Biochemist: The target is an HMA domain-containing protein.

Target sequence: MTTVDALYRYSVPPTEAAVLALNNLREVYGVRRLTIDVAAKTVRVEYDATRFGEPVVRQLLRRAGLQIAEPETLVLPAPPPSPPAQPVSAPAKA

Starting minibinder: SKAERIAAVFREMYEVIRKAEPGEDIEELRKAIEGYMSSGEVELGSKAMQRILLLALKLERIAEEPN

A model of the two together, with the target as the first chain:
Amino acid sequence: MTTVDALYRYSVPPTEAAVLALNNLREVYGVRRLTIDVAAKTVRVEYDATRFGEPVVRQLLRRAGLQIAEPETLVLPAPPPSPPAQPVSAPAKA
Amino acid sequence: SKAERIAAVFREMYEVIRKAEPGEDIEELRKAIEGYMSSGEVELGSKAMQRILLLALKLERIAEEPN
């Protein structure tokens, strides 16, 4: 089981009808949790990535009436690079 | 005034708890309002929590109004 978060920014506050439709998305198999950050104007969807991918999540949100601002997808800053494989020592020749 | 309108919406949020139907989890509703006040996040769930989200959206709209 692989649960992932998708984070989207909306450009227009959801209407009452959109809020109802978003709440109904919780009944879609694979959707685990929906959280709205009202101050940041984002929606976070926790879903089972083995059931569907991020494009399905975006489609579900748009069908519910949420106006998603592009290019907001679940985009994190590049993770810290893996530790360098090994430091390269200068040749010890003086 | 803007402050009075904001206070009225908070009172409506409190009324969601007071008007909770049998079967609604009062403590979950309290935690939802407290979570909204501390972080701005509202999790979608019961009809009562949906009402809290709609009131939170209204608060944000009022706060964004020009004077």
């Amino acid at each position: 089981m692989t649960t992932v978060d998708a984070l989207y920014r909306y450009s227009v506050p959801p209407t009452e009808a959109a809020v109802l439709a978003l709440n109904n998305l919780r009944e879609v198999y694979g959707v685990r949790r929906l959280t709205i950050d009202v101050a940041a104007k984002t929606v976070r969807v926790e879903y089972d990535a083995t059931r569907f991918g991020e494009p399905v999540v975006r489609q579900l949100l748009r069908r519910a009436g949420l106006q998603i601002a592009e290019p907001e997808t679940l985009v994190l800053p590049a993770p810290p690079p893996s530790p360098p494989a090994q430091p390269v020592s200068a040749p010890a020749k003086a | 005034s803007k402050a009075e309108r904001i206070a009225a919406v908070f009172r409506e949020m409190y009324e969601v708890i007071r008007k909770a139907e049998p079967g609604e989890d009062i403590e979950e509703l309290r935690k939802a309002i407290e979570g909204y006040m501390s972080s701005g996040e509202v999790e979608l769930g019961s009809k009562a929590m949906q009402r809290i989200l709609l009131l939170a959206l209204k608060l944000e709209r009022i706060a964004e109004e020009p004077n």

Structural biologist: Nothing here is measured; all structures and effects on binding are computed predictions.

Biochemist: The first trial is Y36F+V42I+L54H. Binder Y36 grazes target V38, strand residue V42 pairs backbones with target I36, and L54 rests on target E16 and V19. Would this help or hurt?

Structural biologist: Hurt, by prediction, so the start remains the baseline. F36 packs against target V38 and I42 keeps the pairing. H54 hydrogen-bonds to target E16 but leaves V19, possibly a costly hydrophobic loss.

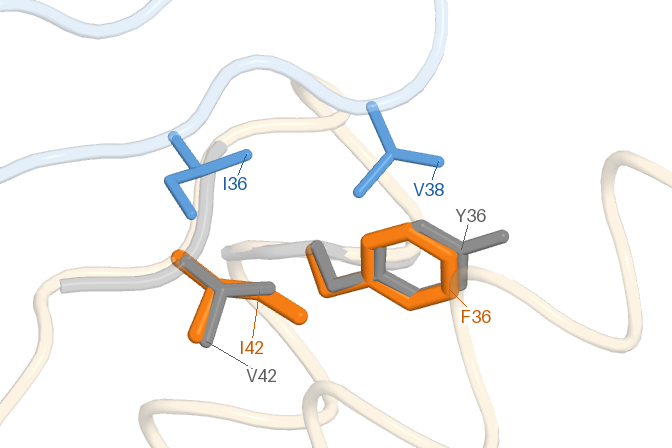
Binder V42I and Y36F by target I36 and V38, with old side chains gray, new ones orange and target residues blue. The close-ups each come from a single predicted structure, whose polar contacts are dashed; only those that persist from model to model count as bonds in the text.

Biochemist: Binder E60, in helix 3, leans on target V38. What happens with E60Q?

Structural biologist: Binding probably improves, making this the baseline. Q60 still touches V38, while binder L44, S46 and Q50 gain contacts with target N23, and Q50 leaves target V19. A neutral amide may suit the hydrophobic valine better.

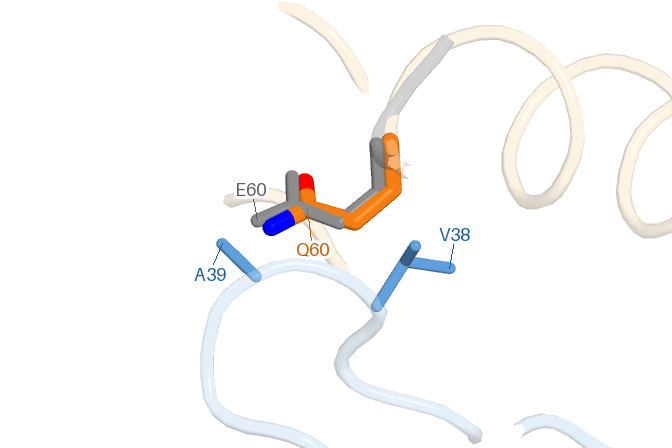
Binder E60Q by target V38 and A39.

Biochemist: Binder Q50, also in helix 3, touches target L20 and hydrogen-bonds to N23. Does Q50E improve on the baseline?

Structural biologist: No, predicted binding is on a par, so Q50 stays. Glutamate makes the same contacts, presumably because it is similarly sized and also accepts hydrogen bonds.

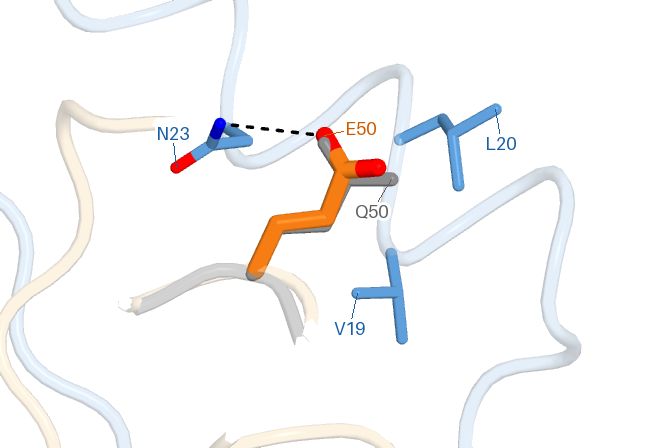
Binder Q50E by target V19, L20 and N23.

Biochemist: Binder G45 and Q50 hydrogen-bond to target N23, and L57 covers target P14 and V38. G45I+Q50R+L57E: good idea or bad?

Structural biologist: Bad; predicted binding drops sharply, and no reliable bound arrangement emerges. Putting a charge against that hydrophobic patch may contribute, though no replacement is isolated.

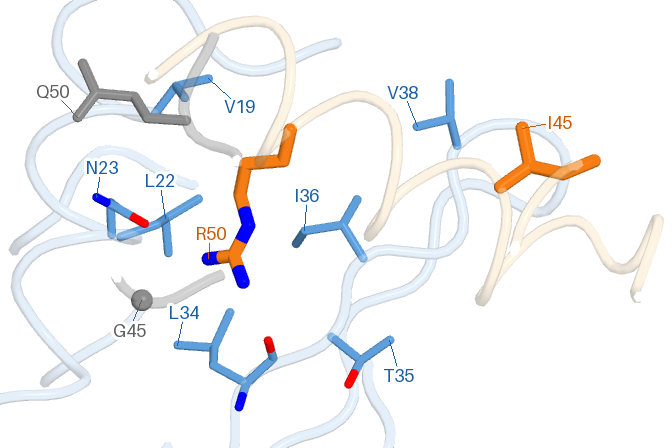
Binder Q50R and G45I, overlaid on the earlier pose, by target V19, L22 and N23.

Biochemist: On the binder's strand, E41 touches target T35 and D37, and E43 salt-bridges to target R33. L54 meets target E16 and V19. Would E41D+E43I+L54A help or hurt?

Structural biologist: Hurt badly, by prediction, with the binder's placement uncertain. Isoleucine cannot form the salt bridge and alanine offers less packing; either could matter.

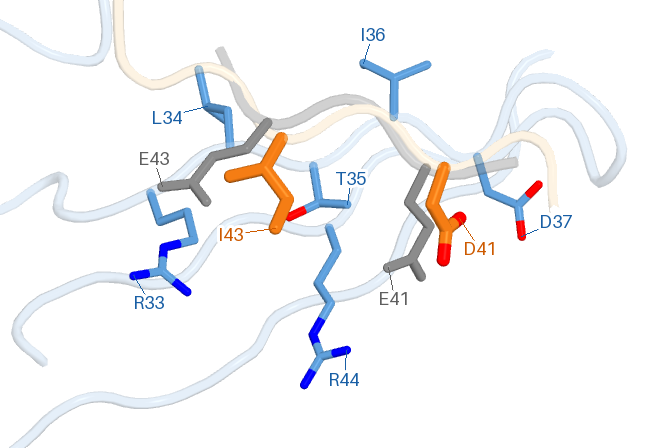
Binder E41D and E43I by target R33, T35 and D37.

Biochemist: Binder loop residue L44 nestles among target L22, N23, L34 and I36. L53 touches target V19 and I36, and Q60 target V38. What happens with L44E+L53M+Q60K?

Structural biologist: Binding probably deteriorates severely. The new contacts are unresolved, but burying a carboxylate in the leucine's largely hydrophobic site is a plausible cause.

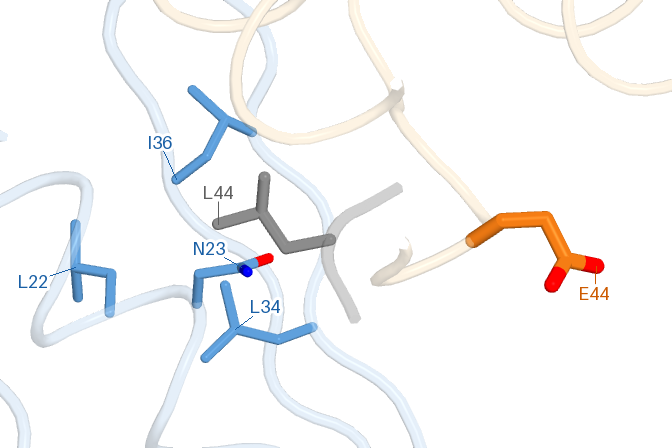
Binder L44E, overlaid on the earlier pose, by target L22, N23, L34 and I36.

Biochemist: In the binder's loops, G40 makes a backbone hydrogen bond to target V38, as G45 and S46 do to target N23. Does G40Q+G45Y+S46Y beat the baseline?

Structural biologist: No, predicted binding declines steeply, without a dependable complex. Together, the larger side chains may distort the loops flanking the strand, though each need not be harmful alone.

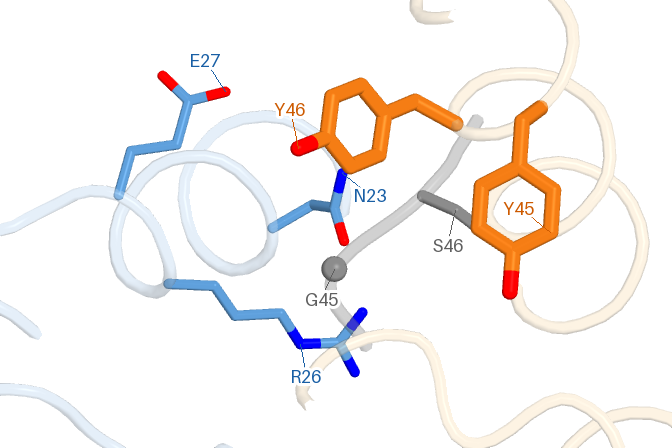
Binder S46Y and G45Y by target N23, R26 and E27.

Biochemist: Binder L44 fills the site around target L22, G45 bonds to target N23, and Q60 touches target V38. Is L44I+G45H+Q60W a good idea?

Structural biologist: A bad one; expected affinity plunges, and the binder finds no clear position. Isoleucine branches closer to the backbone and may fit poorly, but the two bulky rings are also suspects.

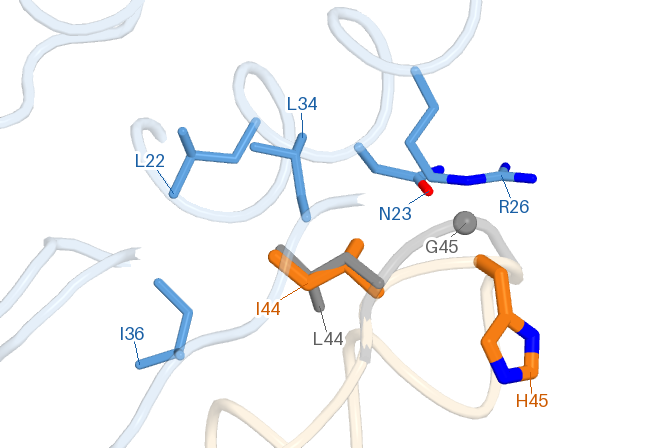
Binder L44I and G45H by target L22, N23, R26 and L34.

Biochemist: Binder S39, in helix 2, brushes target D37, with L44 and Q60 placed as before. Would S39I+L44H+Q60V help or hurt?

Structural biologist: Hurt greatly, the prediction says, leaving no trustworthy contacts. Polar histidine may be a poor substitute for leucine against target L22 and I36.

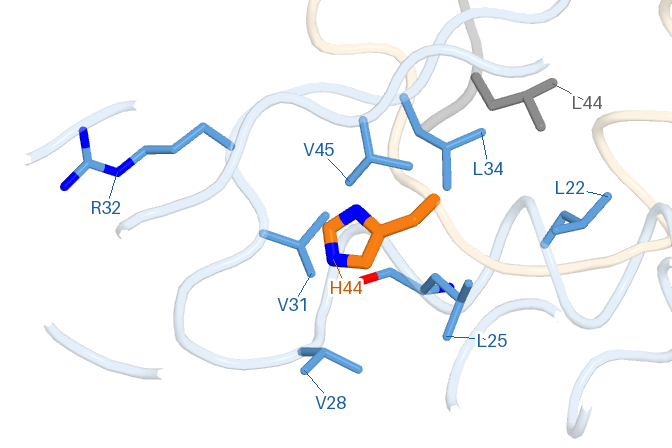
Binder L44H, overlaid on the earlier pose, by target L22, L25 and L34.

Biochemist: Binder G35 has no steady contact, Y36 now rests on target V38, and E41 lies against target T35 and the like-charged D37. What happens with G35N+Y36F+E41R?

Structural biologist: Binding probably improves, and all three enter the baseline. R41 keeps the packing and salt-bridges to target D37, F36 stays on target V38, and N35 has no steady partner. Turning repulsion into attraction is the likeliest explanation, though this trial doesn't isolate it.

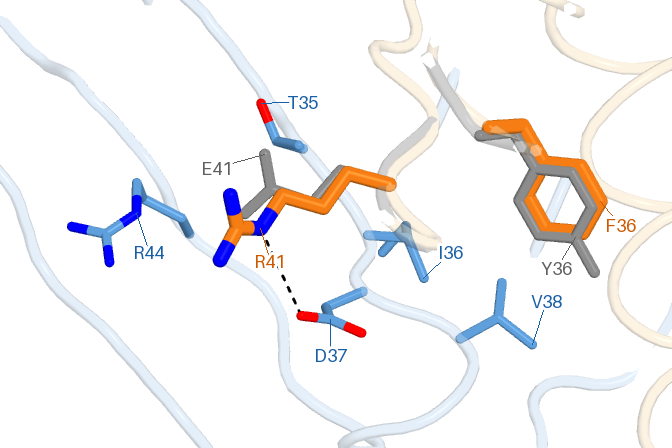
Binder E41R and Y36F by target T35, D37 and V38.

Biochemist: Binder F36 and L57 both touch target V38, L57 also target P14, and L44 sits by target L22. Is F36Q+L44D+L57M better than the baseline?

Structural biologist: No, computed binding is far weaker, with no convincing complex. Glutamine and especially the short, charged aspartate probably sacrifice hydrophobic packing.

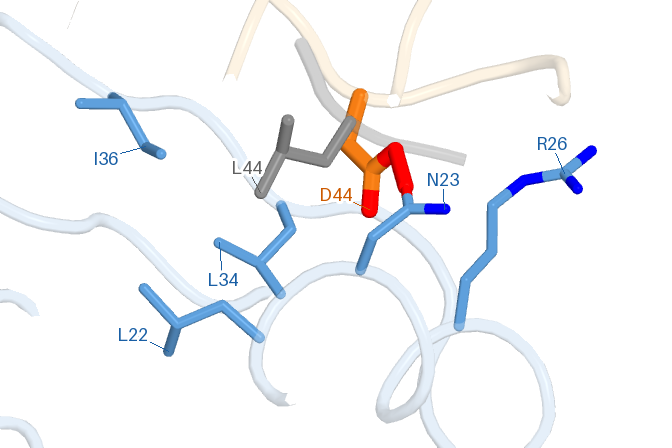
Binder L44D by target L22, N23, L34 and I36.

Biochemist: Binder R41 bridges to target D37, L44 occupies its usual site, and Q50 bonds to target N23. R41K+L44F+Q50K: good or bad?

Structural biologist: Bad; modelled binding falls a long way. F44 keeps leucine's contacts and adds target T35, but binder K41 lacks the salt bridge, and neither K50 nor S46 hydrogen-bonds to target N23. Those losses may outweigh new contacts elsewhere with target P13 and R26.

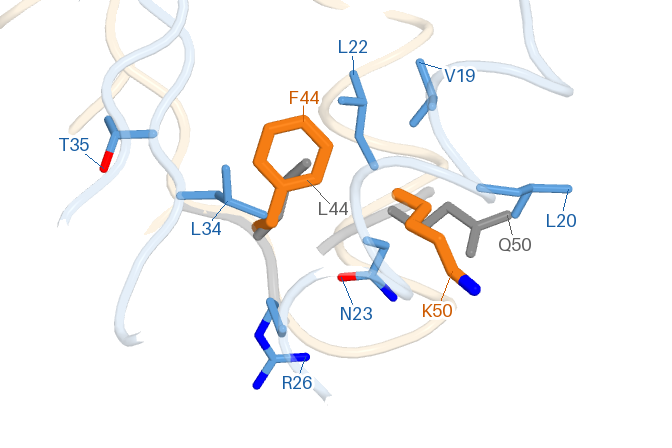
Binder L44F and Q50K by target L20, L22, N23 and T35.

Biochemist: Binder M37, in helix 2, has no steady contact, while G45 and Q50 bond to target N23. Would M37A+G45Y+Q50E help or hurt?

Structural biologist: Help, by prediction, so this becomes the baseline. Y45 makes a backbone hydrogen bond to target R26 instead, E50 keeps glutamine's contacts, and A37 has no steady partner. Q50E alone was neutral earlier, which points tentatively to the other replacements or the combination.

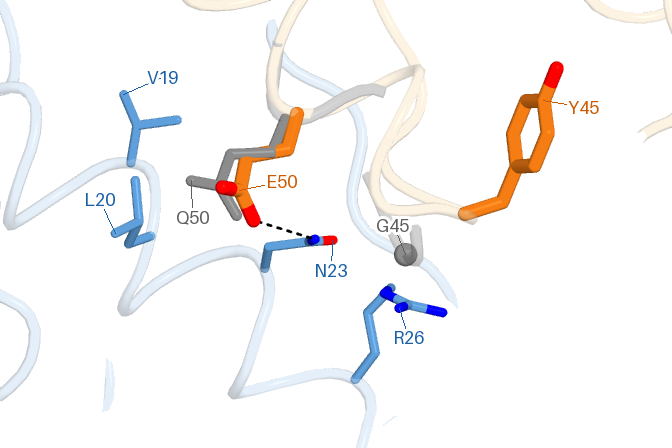
Binder Q50E and G45Y by target L20, N23 and R26.

Biochemist: Binder E15, in helix 1, makes no lasting target contact. What happens with E15D?

Structural biologist: Binding probably stays level, and the baseline keeps E15. Aspartate finds no partner either, presumably being too far from the interface.

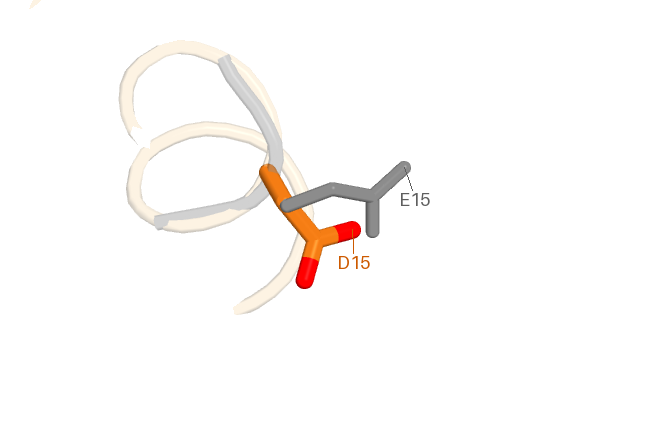
Binder E15D, with no target residue near enough to draw.

Biochemist: Binder E43 pairs with target R33, while L53 and L54 share target V19 and touch its I36 and E16, respectively. Does E43Q+L53I+L54M improve on the baseline?

Structural biologist: No, predicted binding declines heavily, and the placement is unreliable. Losing the charge pair, reshaping the helix's hydrophobic face, or both could explain it.

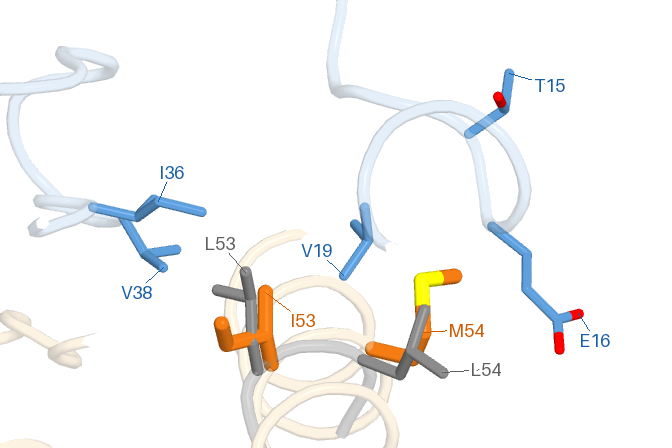
Binder L54M and L53I by target E16, V19 and I36.

Biochemist: Binder E43 bridges to target R33, Y45 bonds to target R26, and E50 to target N23. Is E43R+Y45M+E50Q a good idea or a bad one?

Structural biologist: Bad; expected affinity drops sharply. M45 and Q50 preserve their positions' contacts, and L44 shifts its packing from target N23 to L34. R43 now faces the positive target R33, making repulsion the likely culprit.

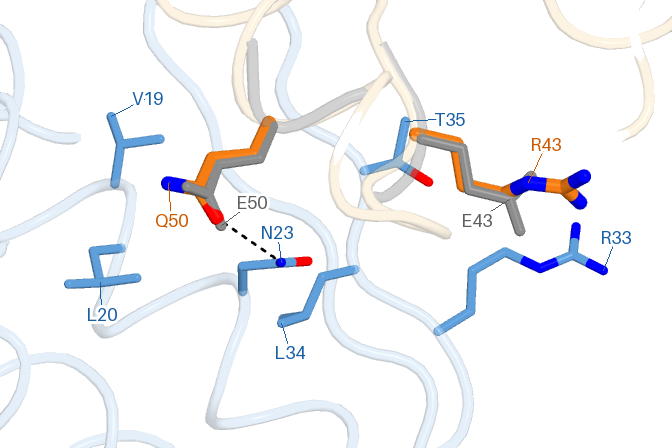
Binder E50Q and E43R by target L20, N23 and R33.

Biochemist: Which design is best overall?

Structural biologist: The one carrying G35N+Y36F+M37A+E41R+G45Y+Q50E+E60Q, predicted to bind far better than the start, with a confidently modelled interface.

Final sequence: SKAERIAAVFREMYEVIRKAEPGEDIEELRKAIENFASSGRVELYSKAMERILLLALKLQRIAEEPN

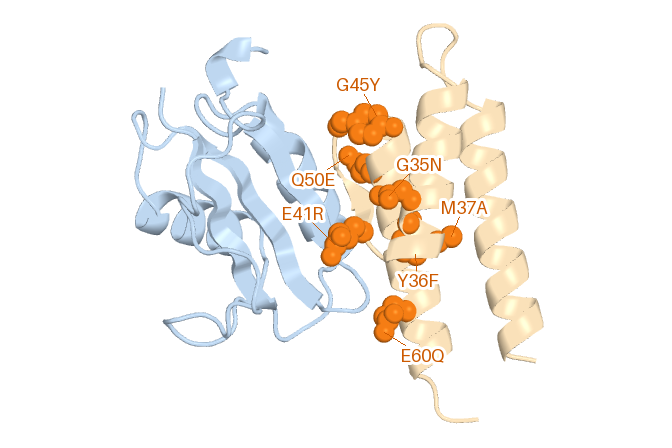
The final complex, with the target pale blue, the binder pale orange and side chains that differ from the start as orange spheres.

Biochemist: What does this target want from a binder?

Structural biologist: The predictions favor backbone pairing of binder G40, V42 and L44 with target V38, I36 and L34. Charges along that strand should complement the target's: arginine at 41 for its D37, glutamate at 43 for its R33. Leucine looks best at 44, against target L22 and I36; every substitute fares far worse, though always alongside other replacements. Binder Y45 and S46 add backbone hydrogen bonds to target R26 and N23, and either glutamate or glutamine at 50 also bonds to N23.

They also favor binder leucines 53, 54 and 57 over target P14, V19, I36 and V38, uncharged F36 and Q60 beside that V38, and E64 opposite target K41. They suggest avoiding charges in hydrophobic sites, like charges face to face, positive residues at binder position 50, and enlarging several loop residues at once.